# Shaping a helical minibinder for an archaeal DUF3227 protein

A tyrosine flanked by two glycines marks a mostly helical site on our target, a DUF3227 domain-containing protein from a Nitrososphaeria archaeon. What does an 87-residue minibinder need in order to settle there? Every structure and outcome here is a computed prediction, untested by experiment.

Target sequence: MDSQQFRTLVKDSVESSLSVLGESSRQAIIIHFVKKYSLQSFEDVADHPKEFEAFLTALFGYGASILIRSAVAKMFEKINMELDNSEMGFATAVQEVRRMVLPR

Starting binder: SRLALLLYLLVALFESAAKRGGESVDEARKLYKDKDYDGLLDYIQKFADKAEKEVEDSEDETSETIKDIVILIKYLIKNIKKIMAAQ

Predicted complex (target, then binder):
Amino acid sequence: MDSQQFRTLVKDSVESSLSVLGESSRQAIIIHFVKKYSLQSFEDVADHPKEFEAFLTALFGYGASILIRSAVAKMFEKINMELDNSEMGFATAVQEVRRMVLPR
Amino acid sequence: SRLALLLYLLVALFESAAKRGGESVDEARKLYKDKDYDGLLDYIQKFADKAEKEVEDSEDETSETIKDIVILIKYLIKNIKKIMAAQ
Repeated sequence: MDSQQFRTLVKDSVESSLSVLGESSRQAIIIHFVKKYSLQSFEDVADHPKEFEAFLTALFGYGASILIRSAVAKMFEKINMELDNSEMGFATAVQEVRRMVLPR
Repeated sequence: SRLALLLYLLVALFESAAKRGGESVDEARKLYKDKDYDGLLDYIQKFADKAEKEVEDSEDETSETIKDIVILIKYLIKNIKKIMAAQ
């Protein structure tokens, strides 16, 4: 897997998690995150995982963990790996998946 | 269920905004615990309308976060009402 494929995998996993909220809520979160961090697009979320985790936490407080766990689970599912730590943070999960799928 | 998850997330959104604005979370928690979901939706909708007005002209980081939360609250209430109406 190359770096662009990895970035797309992270973006798709997050979008899939946010879809539980409905299309309008998902789009609002995406647009506001991209604007807040002056990103070119939501694909850049793979490069700003700590910022995204903090952004969701600022919005949802204790509810953010449900959305984060869902996104992490979807990332591991897409690479056909079992998730051993269901409480893994988003930034940690992005780092671990990158290490597993990108050549060194 | 999806409805139970969305109600949980709605209360979480509300508490995040209420705490930032210095408002009590107790009434919403009571409505949620009592499973008075129509009352909960009405209460949080009124809170969101009031909060939107209070932060309308403010530009600080706390006010901007509250604006974002209010937008999400309004979308989530509409979605929950649609699900409840469909049974």

Each round makes substitutions in the reference, the best binder so far, and they carry forward only if the variant improves on it. Residues belong to the binder unless identified as the target's.

## Round 1

Does the variant with Leu5→Tyr, Tyr8→Leu and Tyr75→Met outperform the starting binder?

Prediction: No, performance is on par. Positions 5 and 8 lie in helix 1 and position 75 in helix 4. Neither design docks convincingly, leaving no contacts to compare, and the start remains the reference.

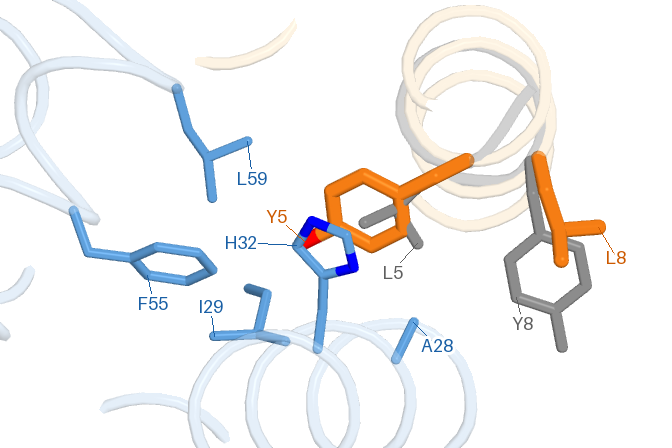
Leu5→Tyr and Tyr8→Leu near target Ile29, His32 and Phe55, with the old binder laid onto the new pose, old side chains gray, new ones orange and target residues blue. These views use one predicted model apiece and draw its polar contacts as dashes; a bond that most other predictions lack is treated as absent in the text.

## Round 2

Would the binder bind better or worse after Tyr8→Phe, Thr65→Ile and Asp68→Ile?

Prediction: Far better, and a well-defined pose appears. Phe8 rests against target Tyr62 and Ile66. On helix 4, Ile65 meets target Ala58, while Ile68 nestles among target His32, Phe55 and Leu59. Shedding two hydroxyls and a charge plausibly makes this largely nonpolar surface easier to bury, though no single substitution can claim the gain. All three enter the reference.

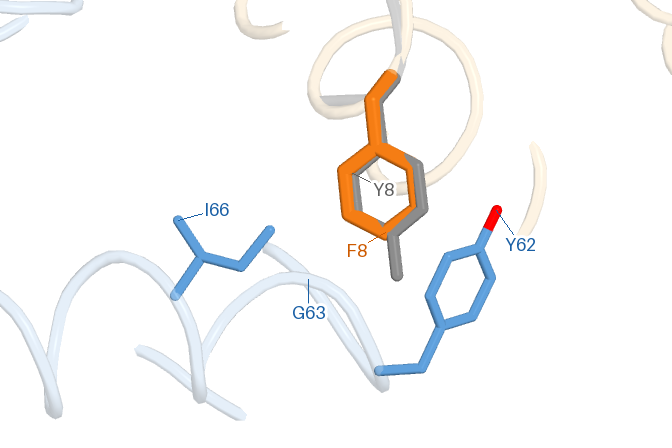
Tyr8→Phe beside target Tyr62, Gly63 and Ile66.

## Round 3

Do Ala12→Pro, Arg20→Glu and Ile68→Thr reduce the modelled affinity?

Prediction: Yes, sharply, and the pose becomes uncertain. In the reference, Ala12 touches target Tyr62, Arg20 hydrogen-bonds to the backbone of target Ala58, and Ile68 covers target Phe55 and Leu59. Proline may distort helix 1, glutamate cannot replace arginine as a hydrogen-bond donor, and threonine offers less nonpolar surface. Any of these could contribute.

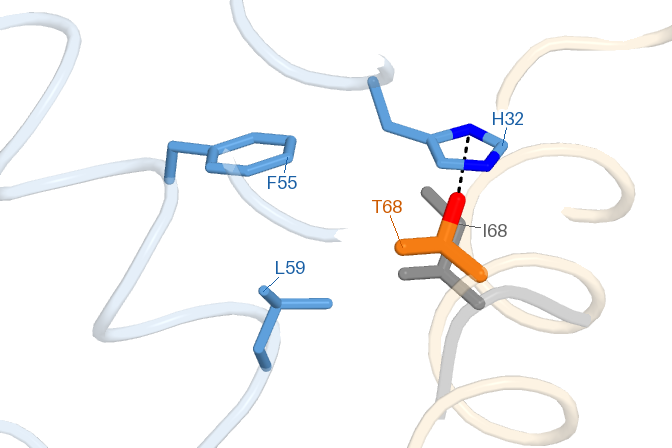
Ile68→Thr beside target His32, Phe55 and Leu59.

## Round 4

Is predicted binding enhanced by Leu13→Gly, Glu15→Phe and Ile71→His?

Prediction: No, it is greatly diminished, with no reliable docking. Beforehand, Leu13 leans on target Phe60, Glu15 packs against and hydrogen-bonds to target Tyr62, and Ile71 grazes target Ala28 and His32. Glycine is a natural suspect, since it removes a packing side chain and favors helices poorly, but its effect is not isolated.

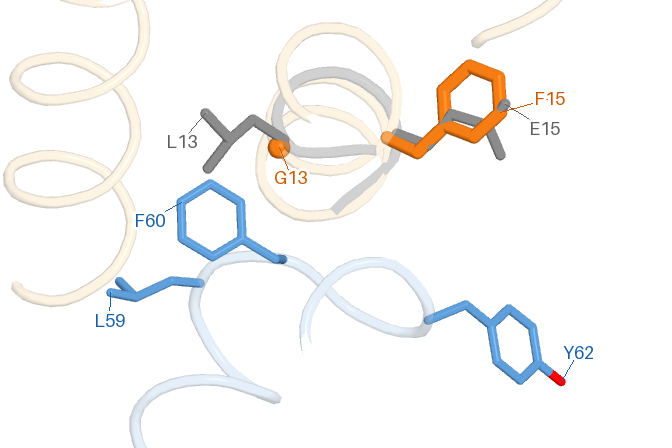
Leu13→Gly and Glu15→Phe with target Leu59, Phe60 and Tyr62.

## Round 5

What does Asp57→Gly do to the interaction with the target?

Prediction: Nothing notable; the interaction holds. This loop position makes no lasting target contact with either residue, which probably explains why it tolerates losing a charge. The reference keeps Asp57.

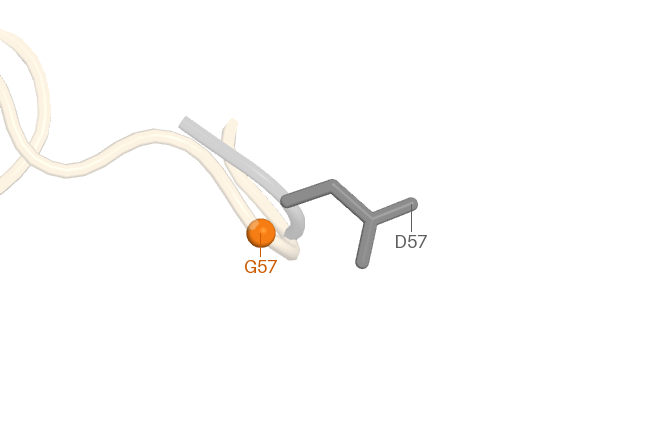
Asp57→Gly, with no target residue close enough to draw.

## Round 6

How would you characterise the impact of Arg2→Phe, Leu5→Val and Glu15→Lys on the bound state?

Prediction: It is strongly destabilised. Arg2 had hydrogen-bonded to the backbone of target Val20, with Leu5 against target Val20 and Ile66. Now Phe2 lies on target Ala58 and Leu59, Val5 meets target His32, and Lys15 loses hold of target Tyr62. The unchanged Leu6, Phe8 and Leu9 also lose contacts, suggesting a disturbance along much of helix 1.

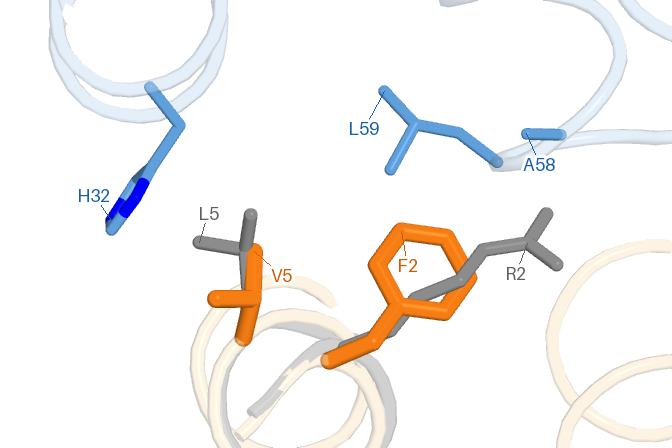
Arg2→Phe and Leu5→Val near target His32, Ala58 and Leu59, with the old binder laid onto the new pose.

## Round 7

Does the variant with Arg2→Tyr, Ser16→Val and Leu76→Tyr outperform the reference?

Prediction: No, it underperforms badly and has no dependable pose. In the reference, Arg2 bonds to the target backbone at Val20, Ser16 does so at Ala58 and Leu59, and Leu76 contacts target Leu21. Valine has no hydroxyl to continue serine's bonds, and the two tyrosine rings may fit poorly where more flexible chains sat.

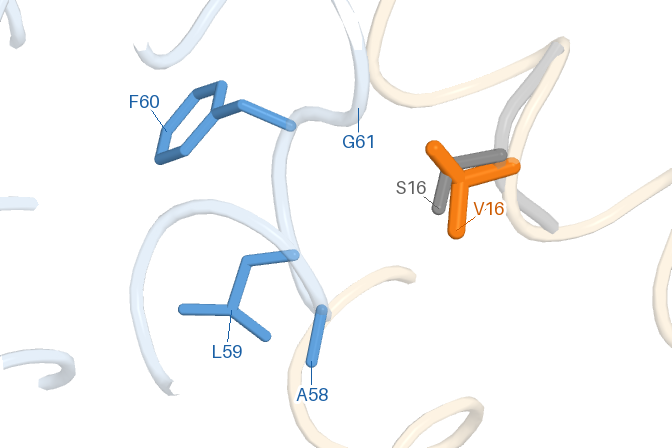
Ser16→Val beside target Ala58, Leu59, Phe60 and Gly61.

## Round 8

Would binding be better or worse after Phe8→Leu, Ser16→Val and Ile71→Val?

Prediction: Much worse, with no trustworthy placement. The variant gives up the ring lying against target Tyr62 and Ile66, loses the Ser16 hydroxyl, and shortens a marginal contact residue at 71. Val16 has now appeared in two large losses, hinting that serine's bonds to the target backbone matter, although other substitutions accompany it both times.

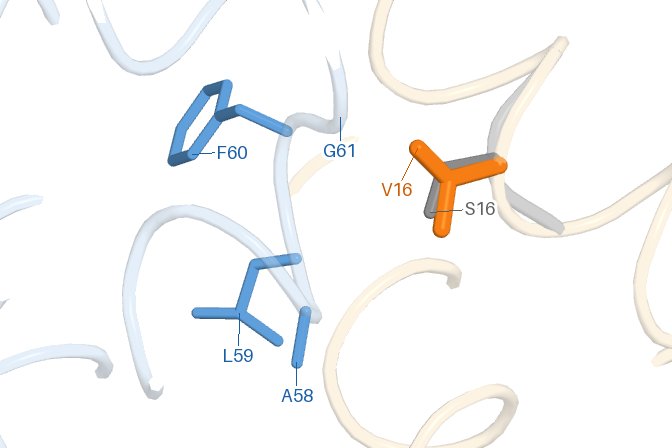
Ser16→Val near target Ala58 and Leu59, with the variant laid onto the earlier pose.

## Round 9

Do Arg2→Ala, Leu9→Asp and Tyr75→His reduce the computed affinity?

Prediction: Yes, greatly, and no clear pose remains. Reference Leu9 sits against target Phe60 and Gly63, where burying aspartate's charge would probably be costly. Alanine also removes the arginine that bonds to target Val20, and histidine replaces the ring resting on target Ser24, so the cause may be shared.

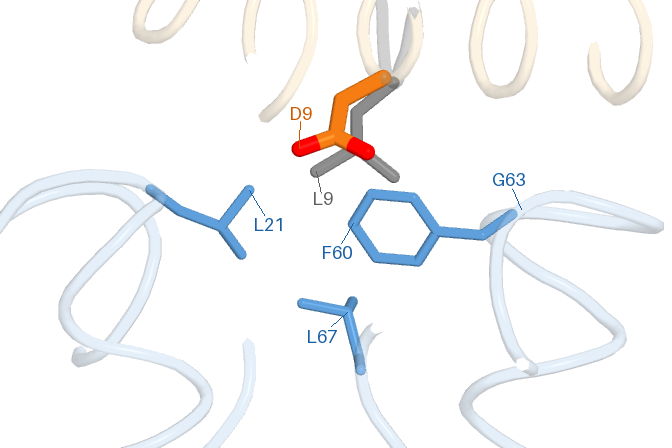
Leu9→Asp near target Leu21, Phe60, Gly63 and Leu67, with the variant laid onto the earlier pose.

## Round 10

Is modelled binding enhanced by Ser16→Leu, Arg20→Glu and Ile69→Leu?

Prediction: No, it is much diminished, and the binder docks differently. Leu16 lands on target Leu21, Glu20 finds no steady partner, and position 69 trades packing on target Leu59 for a glancing touch of target Val20. Losing both side chains that bond to the target backbone around Ala58 may remove a directional anchor.

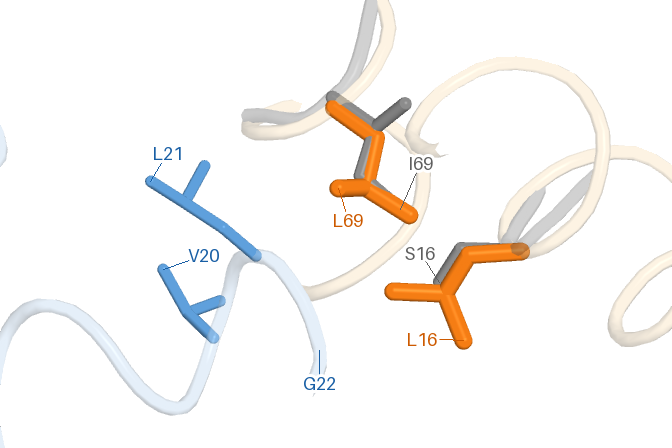
Ser16→Leu and Ile69→Leu near target Val20, Leu21 and Gly22, with the old binder laid onto the new pose.

## Round 11

What do Leu6→Phe, Phe8→His and Ile65→Lys do to the interaction?

Prediction: They loosen it greatly and change the pose. Position 6 moves from target Leu21 to target Ala58 and Leu59. His8 only brushes target Ala28, leaving target Tyr62 and Ile66, and position 65 swaps target Ala58 for Val20. Extra bulk, polarity and charge together seem to spoil the original hydrophobic fit.

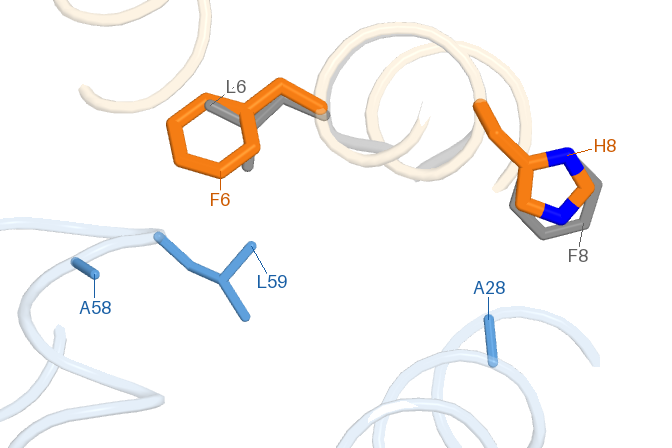
Leu6→Phe and Phe8→His near target Ala28, Ala58 and Leu59, with the old binder laid onto the new pose.

## Round 12

How do Ile71→Leu, Leu72→Met and Asn79→Ser affect the bound state?

Prediction: It is heavily destabilised and rearranged. Leu72 fits among target Ser25, Ile29 and Phe60, whereas Met72 meets target Leu21, Phe60, Gly63 and Leu67. Leu71 skims target Gly63 and Ile66, and Ser79 lacks asparagine's bond to the backbone of target Leu21. Each substitution is chemically mild, so side-chain shape probably matters along helix 4.

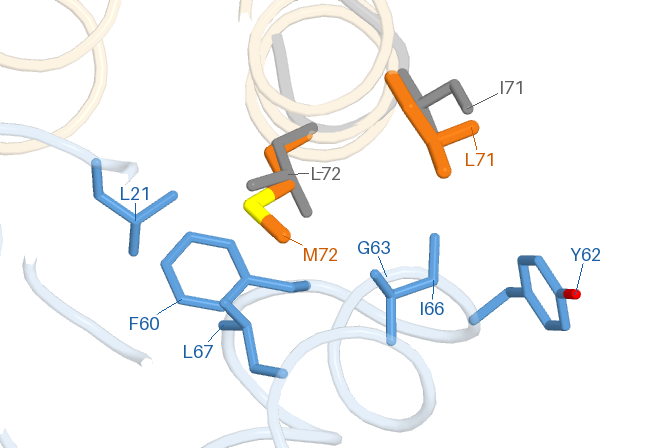
Leu72→Met and Ile71→Leu near target Leu21, Phe60, Gly63 and Ile66, with the old binder laid onto the new pose.

## Round 13

Does the variant with Val11→Phe, Glu15→Pro and Leu72→Ala outperform the reference?

Prediction: No, it falls far short. Positions 11 and 15 lose touch with target Tyr62, and Ala72 reaches target Leu21 in place of leucine's partners. As the pose slides, Leu9 and Leu13 gain contacts, but Arg2 and Leu5 release target Val20. A proline within helix 1 and lost bulk at 72 are both plausible causes.

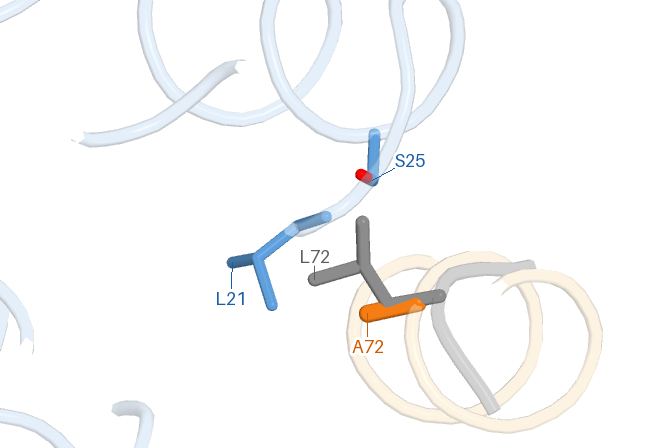
Leu72→Ala near target Leu21 and Ser25, with the old binder laid onto the new pose.

## Round 14

Would the binder bind better or worse after Phe8→Ser, Glu15→Leu and Glu61→Gln?

Prediction: Far worse, and its placement is unresolved. Serine is too small to cover target Tyr62 and Ile66 as Phe8 does. Leucine cannot make the Glu15 hydrogen bond to that tyrosine, and neutral glutamine cannot keep the Glu61 salt bridge with target Lys36. These losses cannot be weighed separately.

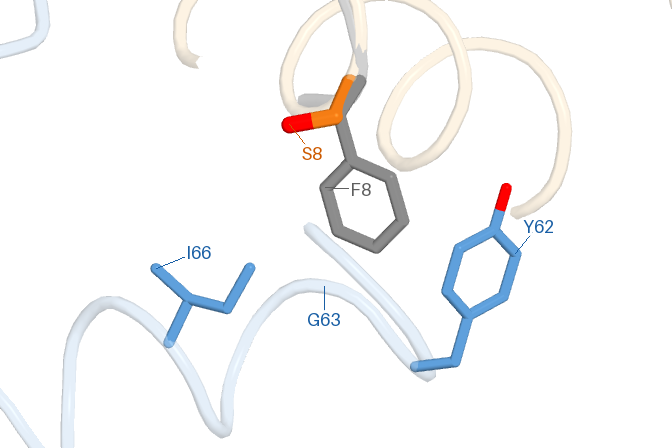
Phe8→Ser near target Tyr62, Gly63 and Ile66, with the variant laid onto the earlier pose.

## Round 15

Do Leu9→Met, Ser16→Glu and Leu72→Asp reduce the expected affinity?

Prediction: Yes, steeply, and the binder adopts another pose. Met9 takes over target Ser25, Ile29 and Phe60, the former partners of Leu72, while Asp72 retains only the phenylalanine. Glu16 leaves serine's backbone bonds behind for target Leu21 and Gly22. The rearrangement may reflect the cost of burying two new carboxylates in the original interface.

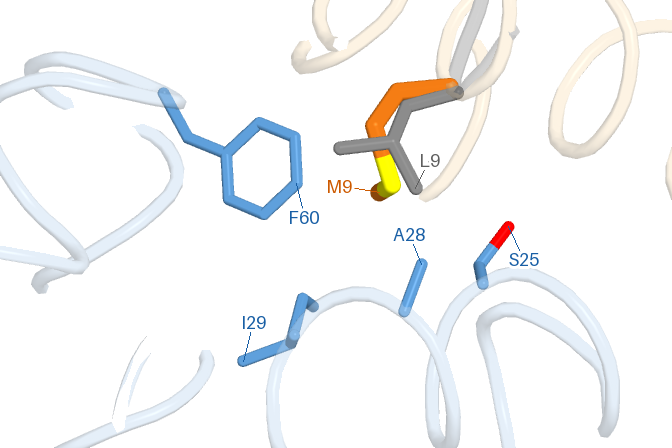
Leu9→Met near target Ser25, Ile29 and Phe60, with the old binder laid onto the new pose.

## Round 16

Is computed binding enhanced by Leu5→Arg, Val11→Thr and Ala12→Val?

Prediction: No, it is severely diminished, without a credible pose. In the reference, Leu5 lies against target Val20 and Ile66, unpromising neighbours for a charge. Val11 scarcely reaches target Tyr62, but Ala12 sits directly against it, where a branched valine may lack room.

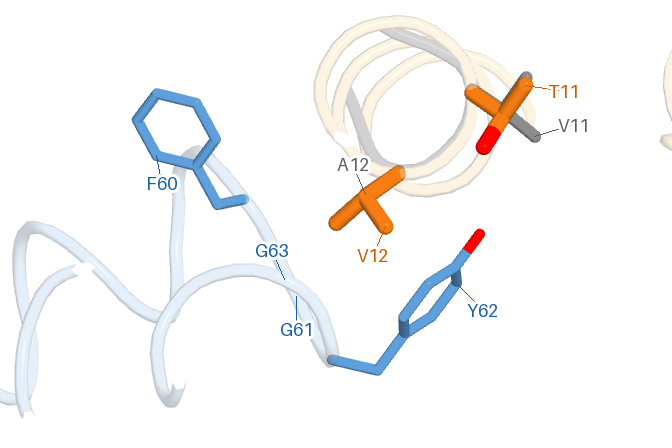
Ala12→Val and Val11→Thr near target Phe60, Gly61, Tyr62 and Gly63, with the variant laid onto the earlier pose.

## Round 17

What do Phe14→His, Thr62→Val and Asn79→Leu do to the interaction?

Prediction: They tighten it, and all three join the reference. Binder positions 14 and 62 have no lasting target contact before or after. Leu79 exchanges asparagine's backbone hydrogen bond for light contact with target Val20, Leu21 and Gly22, and Glu15 loses its hydrogen bond to target Tyr62. Both bonds therefore appear dispensable. Leucine may suit the helix and its nonpolar neighbours, but the contacts do not clearly explain the gain.

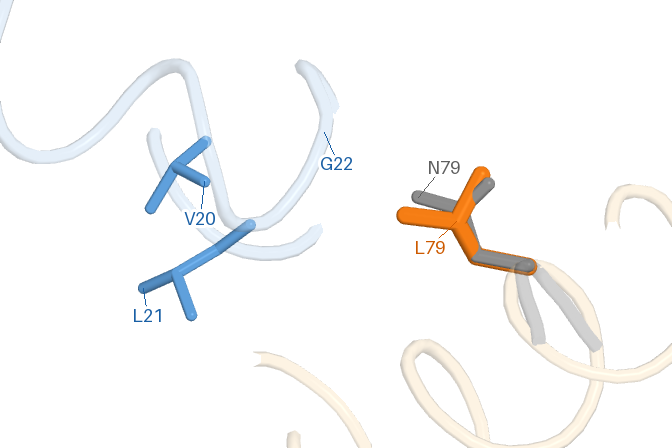
Asn79→Leu beside target Val20, Leu21 and Gly22.

## Round 18

How would you characterise the impact of Gly21→Leu on the bound state?

Prediction: It is stabilised, and the substitution is kept. Position 21 of the binder, in helix 1, makes no steady target contact as either residue, so contacts offer no explanation. Leucine favors helices much more than glycine does, and it may steady the segment that presents Ser16 and Arg20.

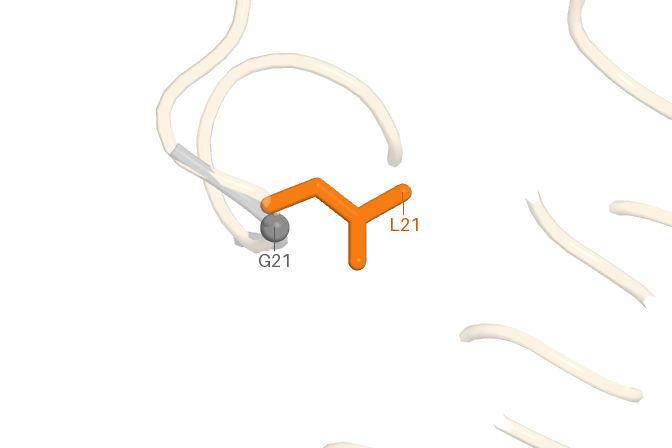
Gly21→Leu in the binder, with no target residue close enough to draw.

## The resulting design

The best design overall comes from round 18 and carries Tyr8→Phe, Phe14→His, Gly21→Leu, Thr62→Val, Thr65→Ile, Asp68→Ile and Asn79→Leu. It is predicted to do far better than the start, with a confidently modelled interface.

Final binder: SRLALLLFLLVALHESAAKRLGESVDEARKLYKDKDYDGLLDYIQKFADKAEKEVEDSEDEVSEIIKIIVILIKYLIKLIKKIMAAQ

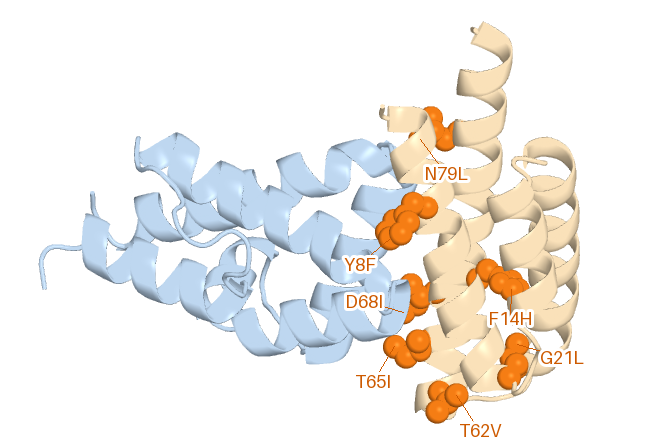
The final complex, with the target pale blue, the binder pale orange and side chains that differ from the start as orange spheres.

So what does this target want? The predictions favor a hydrophobic face built from helices 1 and 4. On helix 1, Phe8 and a small Ala12 meet target Tyr62, Leu9 and Leu13 meet target Phe60, and Leu5 and Leu6 cover target Val20 and Leu21. On helix 4, isoleucines at 65, 68 and 69 cover the patch around target Ala58 and Leu59, Leu72 fits against target Ile29 and Phe60, and Tyr75 and Leu76 reach target Ser24 and Leu21.

Around that face, the favored designs keep hydrogen-bond donors for the target backbone at Arg2, Ser16 and Arg20, and an acidic Glu61 opposite target Lys36. Away from the interface, leucine is preferred to glycine at binder position 21.

The predictions disfavor charged or much smaller residues in the hydrophobic face, proline or glycine within helix 1, and bulkier replacements for Ser16. Because most substitutions come in groups, these preferences are firmer as a pattern than for any single position.